Engineer: What is the target, and where does the binder sit?

Analyst: It is a glycosyl transferase family 28 C-terminal domain-containing protein from Clostridia, possibly just one domain of it. The site spans several helices and neighboring loops, mixing hydrophobic and polar patches. All structures and outcomes here are computed, not measured.

Engineer: The target sequence is: MIFVILGTHELEFKRLLKYLEDMDIKEKVVIQSGNTQFSSEKYEIIPFLSQSDFDKYIDESELIITHGGVGSILTGLKHNKKVITMARLSKYNEHNDDHQLEICNKLSKEGYTINCTDFESLKEAIYNYRDIELKPYIFNNDELVNFIDETIKNI

The starting design, a 66-residue minibinder, is: MDMSKFTEEEKKELRKIAARAFKIAFGSDGSDYIANIIENKLDDDDLGDNMDFILREYYETRGLRQ

How do they meet?

Analyst: The binder's first helix lies against target Phe147 and Leu74, and its second against His99 through Leu107. Its third runs from target Thr8 past Lys78 to Asp149.

Engineer: The first step is I34W/E57L. How does it fare?

Analyst: The calculation disfavors it. Binder Trp34 trades target Lys106 for Val70 and Ile103, while Leu57 touches Leu144 but loses glutamate's salt bridge to Lys78. Either the added bulk or the lost charge could be responsible.

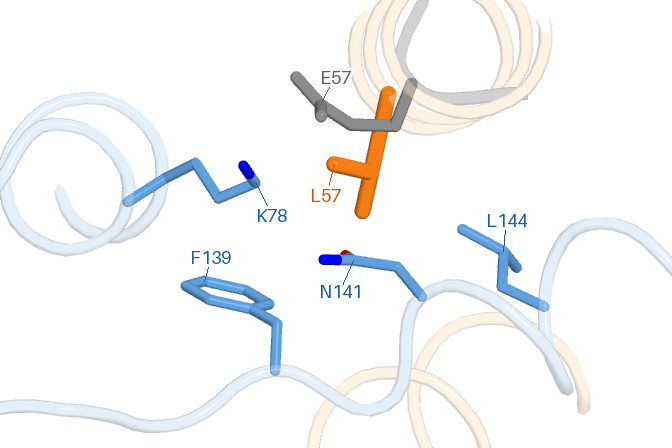
E57L beside target Lys78, Phe139, Asn141 and Leu144, with the old side chain gray, the new one orange and target residues blue. Here and below, any dashes link polar atoms that lie close in one sampled model; the description keeps to bonds found in a majority of the models.

Engineer: What about I24M/K41R?

Analyst: The score is essentially unchanged, so the start remains the working design. Binder Met24 covers target Glu143 and Phe147 as isoleucine does. Arg41 keeps the salt bridge to target Glu102 and adds one to Asp97, without evident benefit.

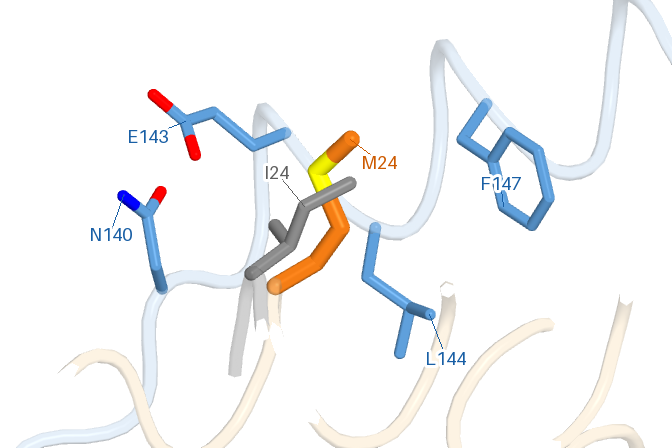
I24M with target Asn140, Glu143, Leu144 and Phe147.

Engineer: And R56Q alone?

Analyst: It is predicted to bind about equally well. The binder gives up a salt bridge to target Asp55 and rests against Gln51 instead. That bridge seems dispensable, though a new one between binder Glu60 and target Lys78 may compensate.

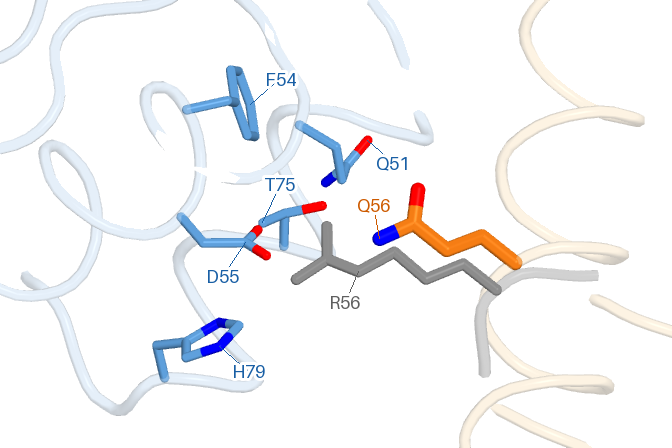
R56Q with target Gln51, Phe54 and Asp55.

Engineer: Next is D29L/E57N.

Analyst: The calculation has no real preference. Binder Leu29 removes a negative charge near target Glu110 but hardly reaches that residue. Asn57 holds target Lys78 through a hydrogen bond in place of a salt bridge.

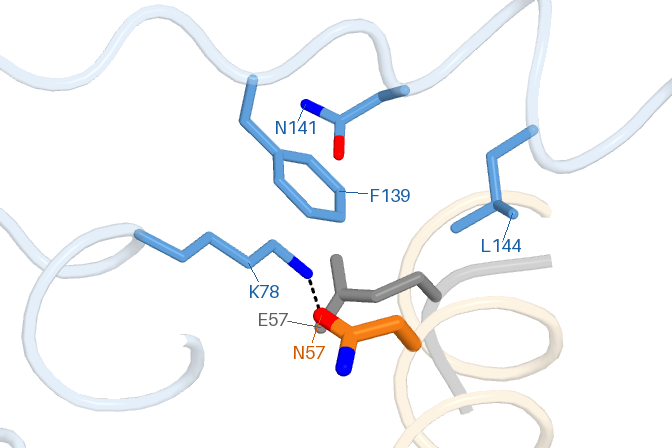
E57N with target Lys78, Phe139, Asn141 and Leu144.

Engineer: How does Y33F/E57D do?

Analyst: It is level by the score. Binder Phe33 loses the hydrogen bond to target Glu102, but its ring still lies against Glu102 and Lys106. The shorter Asp57 preserves the bridge to target Lys78, so the chemistry changes little.

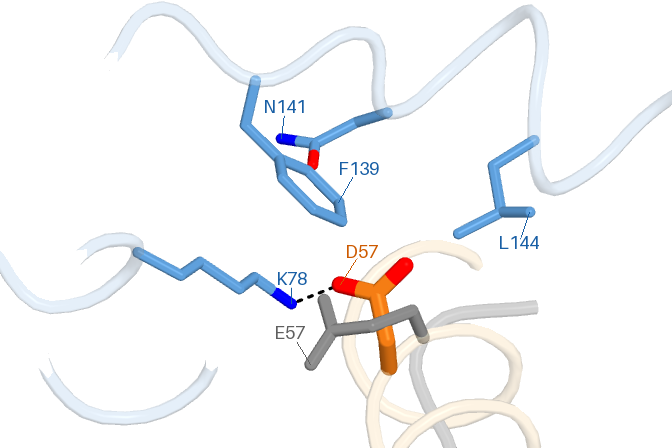
E57D with target Lys78, Phe139, Asn141 and Leu144.

Engineer: Then L42H/D43S, in the loop before the third helix?

Analyst: Predicted binding stays about the same. Binder His42 meets target His99 as leucine does, while Ser43 loses the hydrogen bond to His9 and only grazes His95. The loop appears tolerant of this pair.

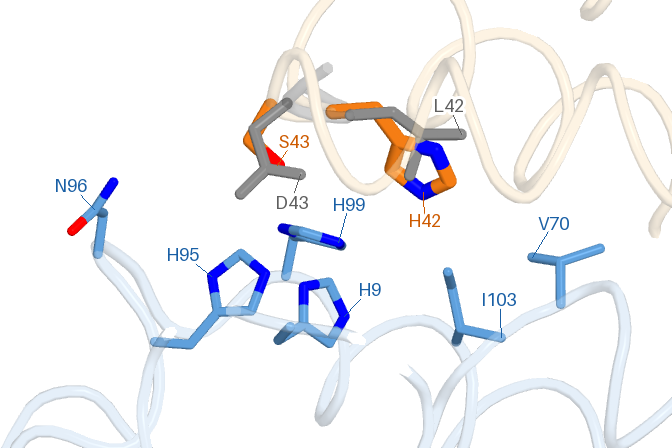
L42H/D43S with target His9, His95 and His99.

Engineer: What happens with F26Y?

Analyst: It is favored by the calculation and joins the working design. Binder Phe26 sits among target Leu74, Leu107, Tyr112 and Tyr137. Tyr26 shifts onto Phe139 and Leu144, with a backbone hydrogen bond involving Tyr137. The hydroxyl plausibly suits a spot where hydrophobic side chains meet polar loop groups.

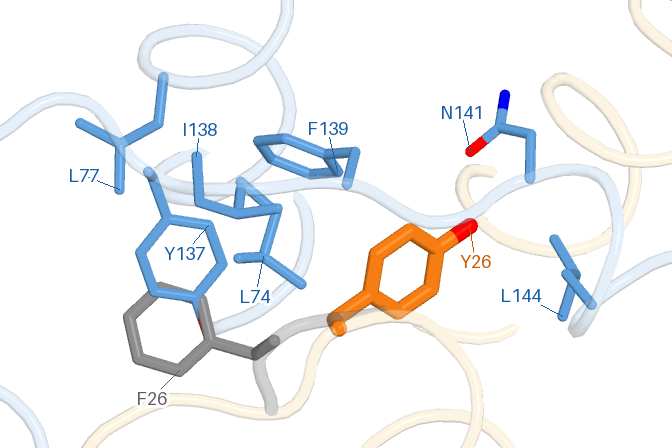
F26Y with target Leu74, Tyr137, Phe139 and Leu144.

Engineer: With Tyr26 in place, what does D45T/R56S do?

Analyst: The pair is predicted to bind worse. Binder Asp45 touches target Thr8 and His9 and hydrogen-bonds to the Glu10 backbone, whereas Thr45 keeps only Thr8. Ser56 drops the bridge to target Asp55. Since R56Q loses that harmlessly, I suspect position 45, but it is not isolated.

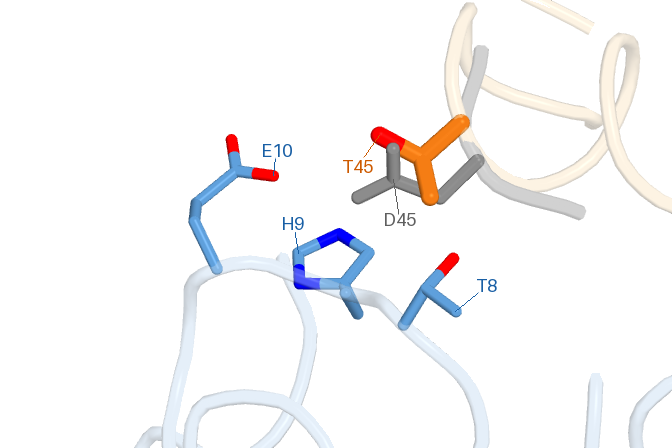
D45T with target Thr8, His9 and Glu10.

Engineer: And D29P?

Analyst: The score hardly moves. In the working design, binder Asp29 touches target Glu110 and forms a salt bridge with Lys135. Proline loses the bridge and barely reaches Glu110. Binder Tyr26 also loses its bond to target Tyr137, so that bond alone may not explain tyrosine's advantage.

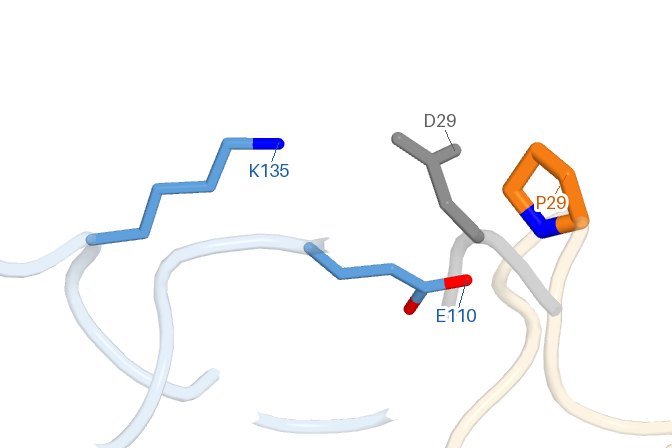
D29P with target Glu110 and Lys135.

Engineer: Where does D46H land?

Analyst: It is inferior by the score. Binder Asp46 hydrogen-bonds to target His99 and Gln100. Histidine keeps the Gln100 bond but merely leans on His95 and His99. A compact carboxylate probably suits this histidine-rich patch better than another ring.

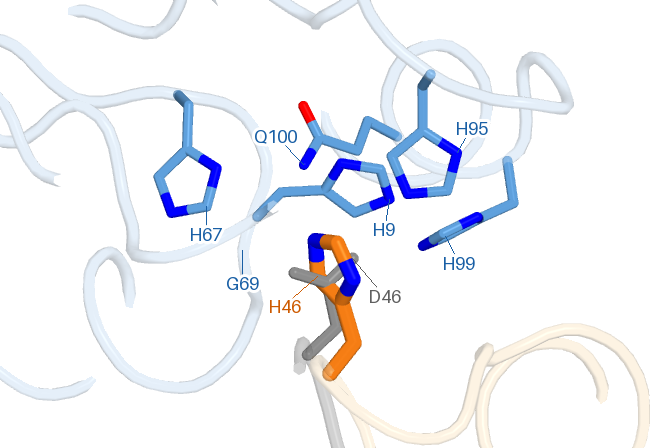
D46H with target His95, His99 and Gln100.

Engineer: What about I37H, in the second helix?

Analyst: The calculation disfavors that substitution. Binder His37 touches the same target residues as isoleucine, His99, Glu102 and Ile103, and even adds a hydrogen bond to the His99 backbone. Those contacts don't explain the decline, though a polar ring may be a poorer partner for Ile103.

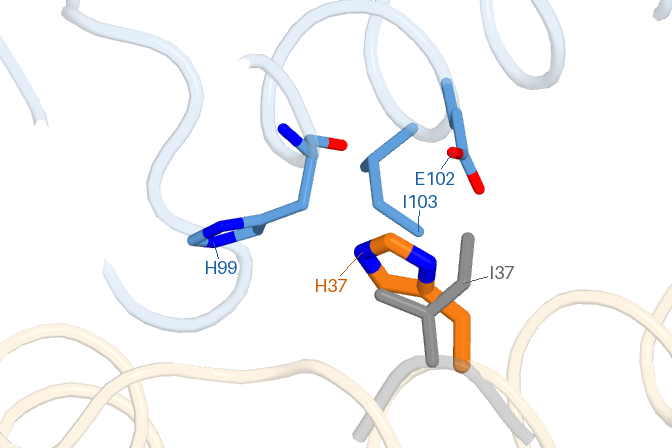
I37H with target His99, Glu102 and Ile103.

Engineer: Now I54K/R56H.

Analyst: This one is predicted to bind far worse. Binder position 54 only brushes target Leu144 and Ile148, before and after, but lysine brings a charge near these hydrophobic residues. His56 exchanges the bridge to target Asp55 for a hydrogen bond to Gln51. The lysine is the likelier cause, though the pair leaves that open.

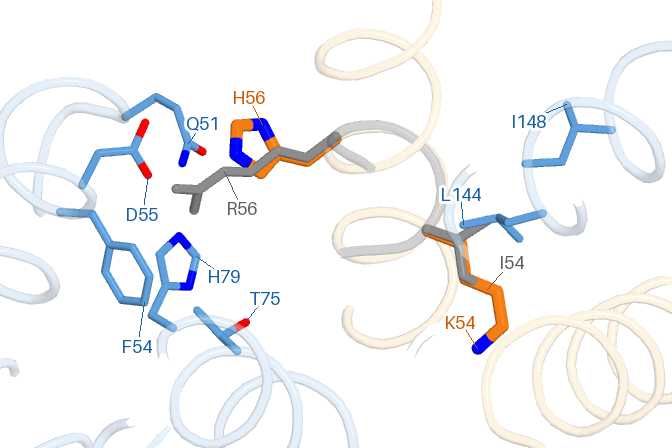
I54K/R56H with target Gln51, Asp55, Leu144 and Ile148.

Engineer: How does D49L compare?

Analyst: By the score, it is far inferior. Binder Asp49 scarcely touches target Thr8 and Gly71, and leucine just skims Thr8, so direct contacts explain little. Leucine may be ill suited to these polar surroundings, and binder Tyr26 also slips off target Phe139 and Leu144.

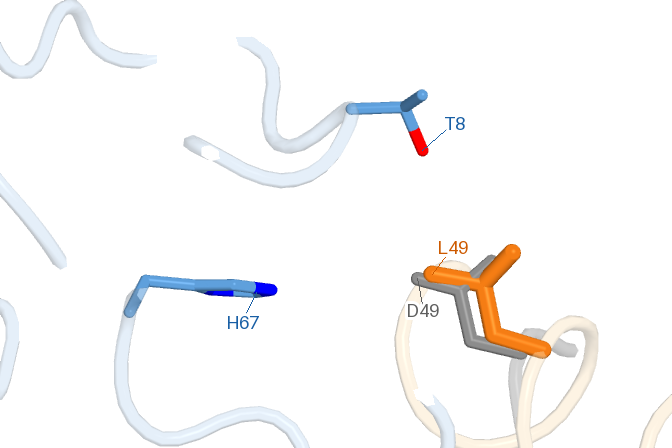
D49L with target Thr8 and His67.

Engineer: What does Y26F/Y33F give?

Analyst: Worse predicted binding, so both tyrosines stay. Binder Phe26 returns to target Leu74, Leu107, Tyr112 and Tyr137, leaving Phe139 and Leu144. Phe33 again loses its hydrogen bond to target Glu102. The earlier result for F26Y alone points to position 26 as the main cause.

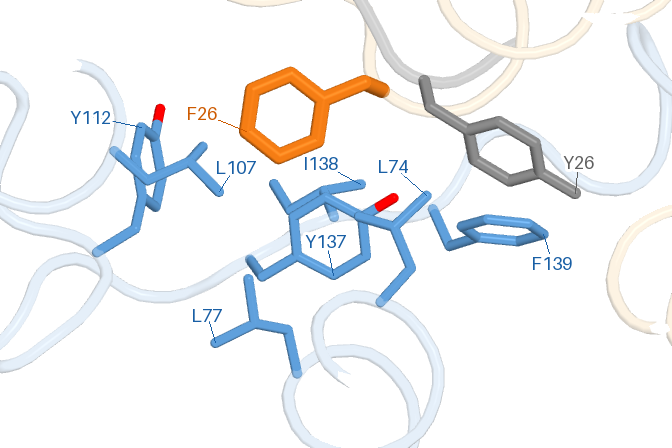
Y26F with target Leu74, Leu107, Tyr112, Tyr137 and Phe139.

Engineer: And D49E/E57Q?

Analyst: The calculation favors this pair, and both enter the working design. Longer than aspartate, binder Glu49 hydrogen-bonds to target His67 and to both the side chain and backbone of Thr8. Gln57 still touches target Lys78 but gives up the salt bridge and a hydrogen bond to Asn141. Glutamate's reach is an attractive explanation, consistent with leucine's poor showing, but neither substitution appears alone.

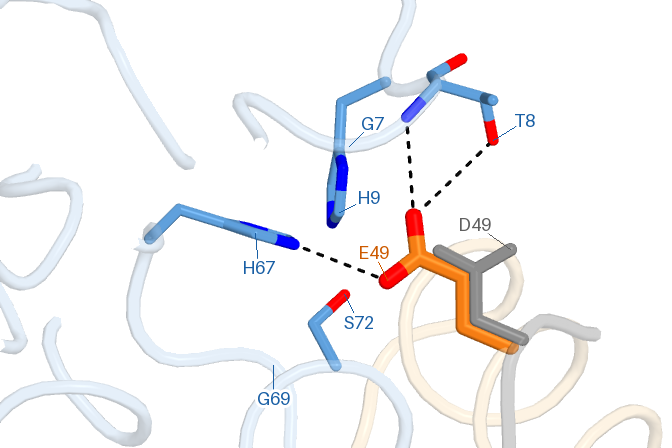
D49E with target Thr8, His9 and His67.

Engineer: What comes of R20Q/N50L?

Analyst: It is superior by the score, and both are carried forward. Binder Gln20 lies against target Phe147 as arginine does. Leu50 replaces a polar asparagine against target Val70, plausibly a better hydrophobic match. Binder Leu42 now reaches Val70 too, and Gln57 bonds to target Asn141. The credit belongs to the pair.

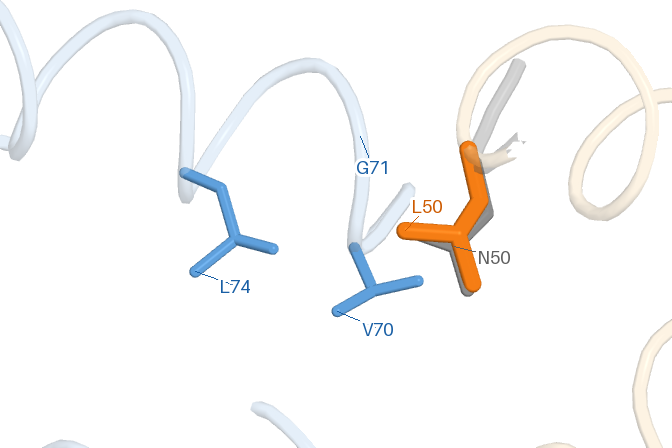
N50L with target Val70, Gly71 and Leu74.

Engineer: And L50F/F53T?

Analyst: That step is disfavored by the calculation. Binder Phe50 extends from target Val70 to Gly71 and Leu74. Thr53, however, abandons phenylalanine's packing against target Leu74, Thr75, Lys78 and Phe139, instead touching Gly71 and bonding to its backbone. A ring at 50 apparently cannot replace the one at 53, though it might also be a burden itself.

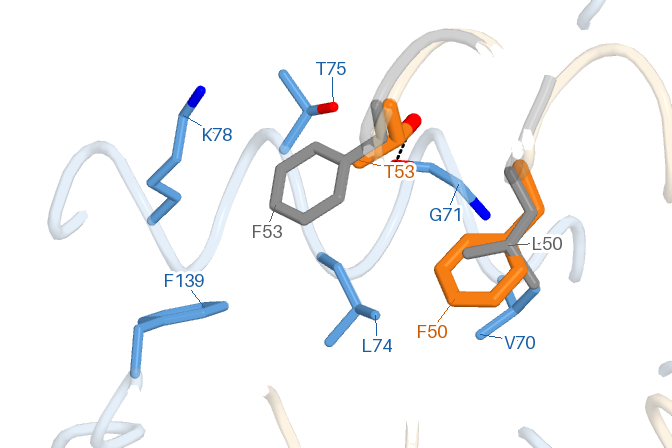
L50F/F53T with target Val70, Gly71, Leu74, Thr75, Lys78 and Phe139.

Engineer: Which design is best overall?

Analyst: The one carrying R20Q/F26Y/D49E/N50L/E57Q. It is predicted to bind far better than the start, and its modelled interface is confident.

Its sequence is: MDMSKFTEEEKKELRKIAAQAFKIAYGSDGSDYIANIIENKLDDDDLGELMDFILRQYYETRGLRQ

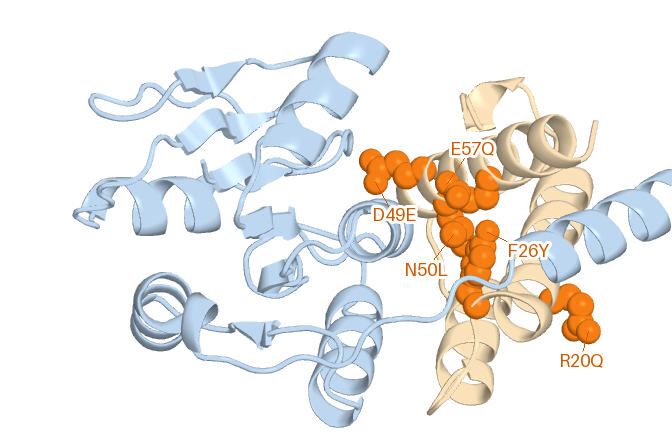
The final complex, with the target pale blue, the binder pale orange and side chains that differ from the start as orange spheres.

Engineer: So what does this target want from a binder?

Analyst: The predictions favor hydrophobic packing with well-placed polar groups around it. Binder Tyr26 belongs beside target Phe139, where the final model has it bonding to Tyr137 and Asn141. The favored design also sets Phe53 over target Leu74 and Phe139, Leu50 against Val70, Ile37 against Ile103, and Ile54 near Leu144. Binder Ala21 and Ile24 cover target Phe147, and Tyr58 lies on Val145 and Ile148, although these contacts are not tested in isolation.

Near target Thr8, His67, His99 and Gln100, the calculation prefers acidic side chains, with compact Asp46 and the longer Glu49 on the binder. Binder positions 29, 56 and 57 can give up their salt bridges, at least in some combinations.

The predictions argue most clearly against leucine at binder position 49, histidine at 37 or 46, and phenylalanine in place of Tyr26. Lysine at 54, threonine at 45 or 53, and tryptophan at 34 also look unfavorable, but that evidence comes only from paired substitutions.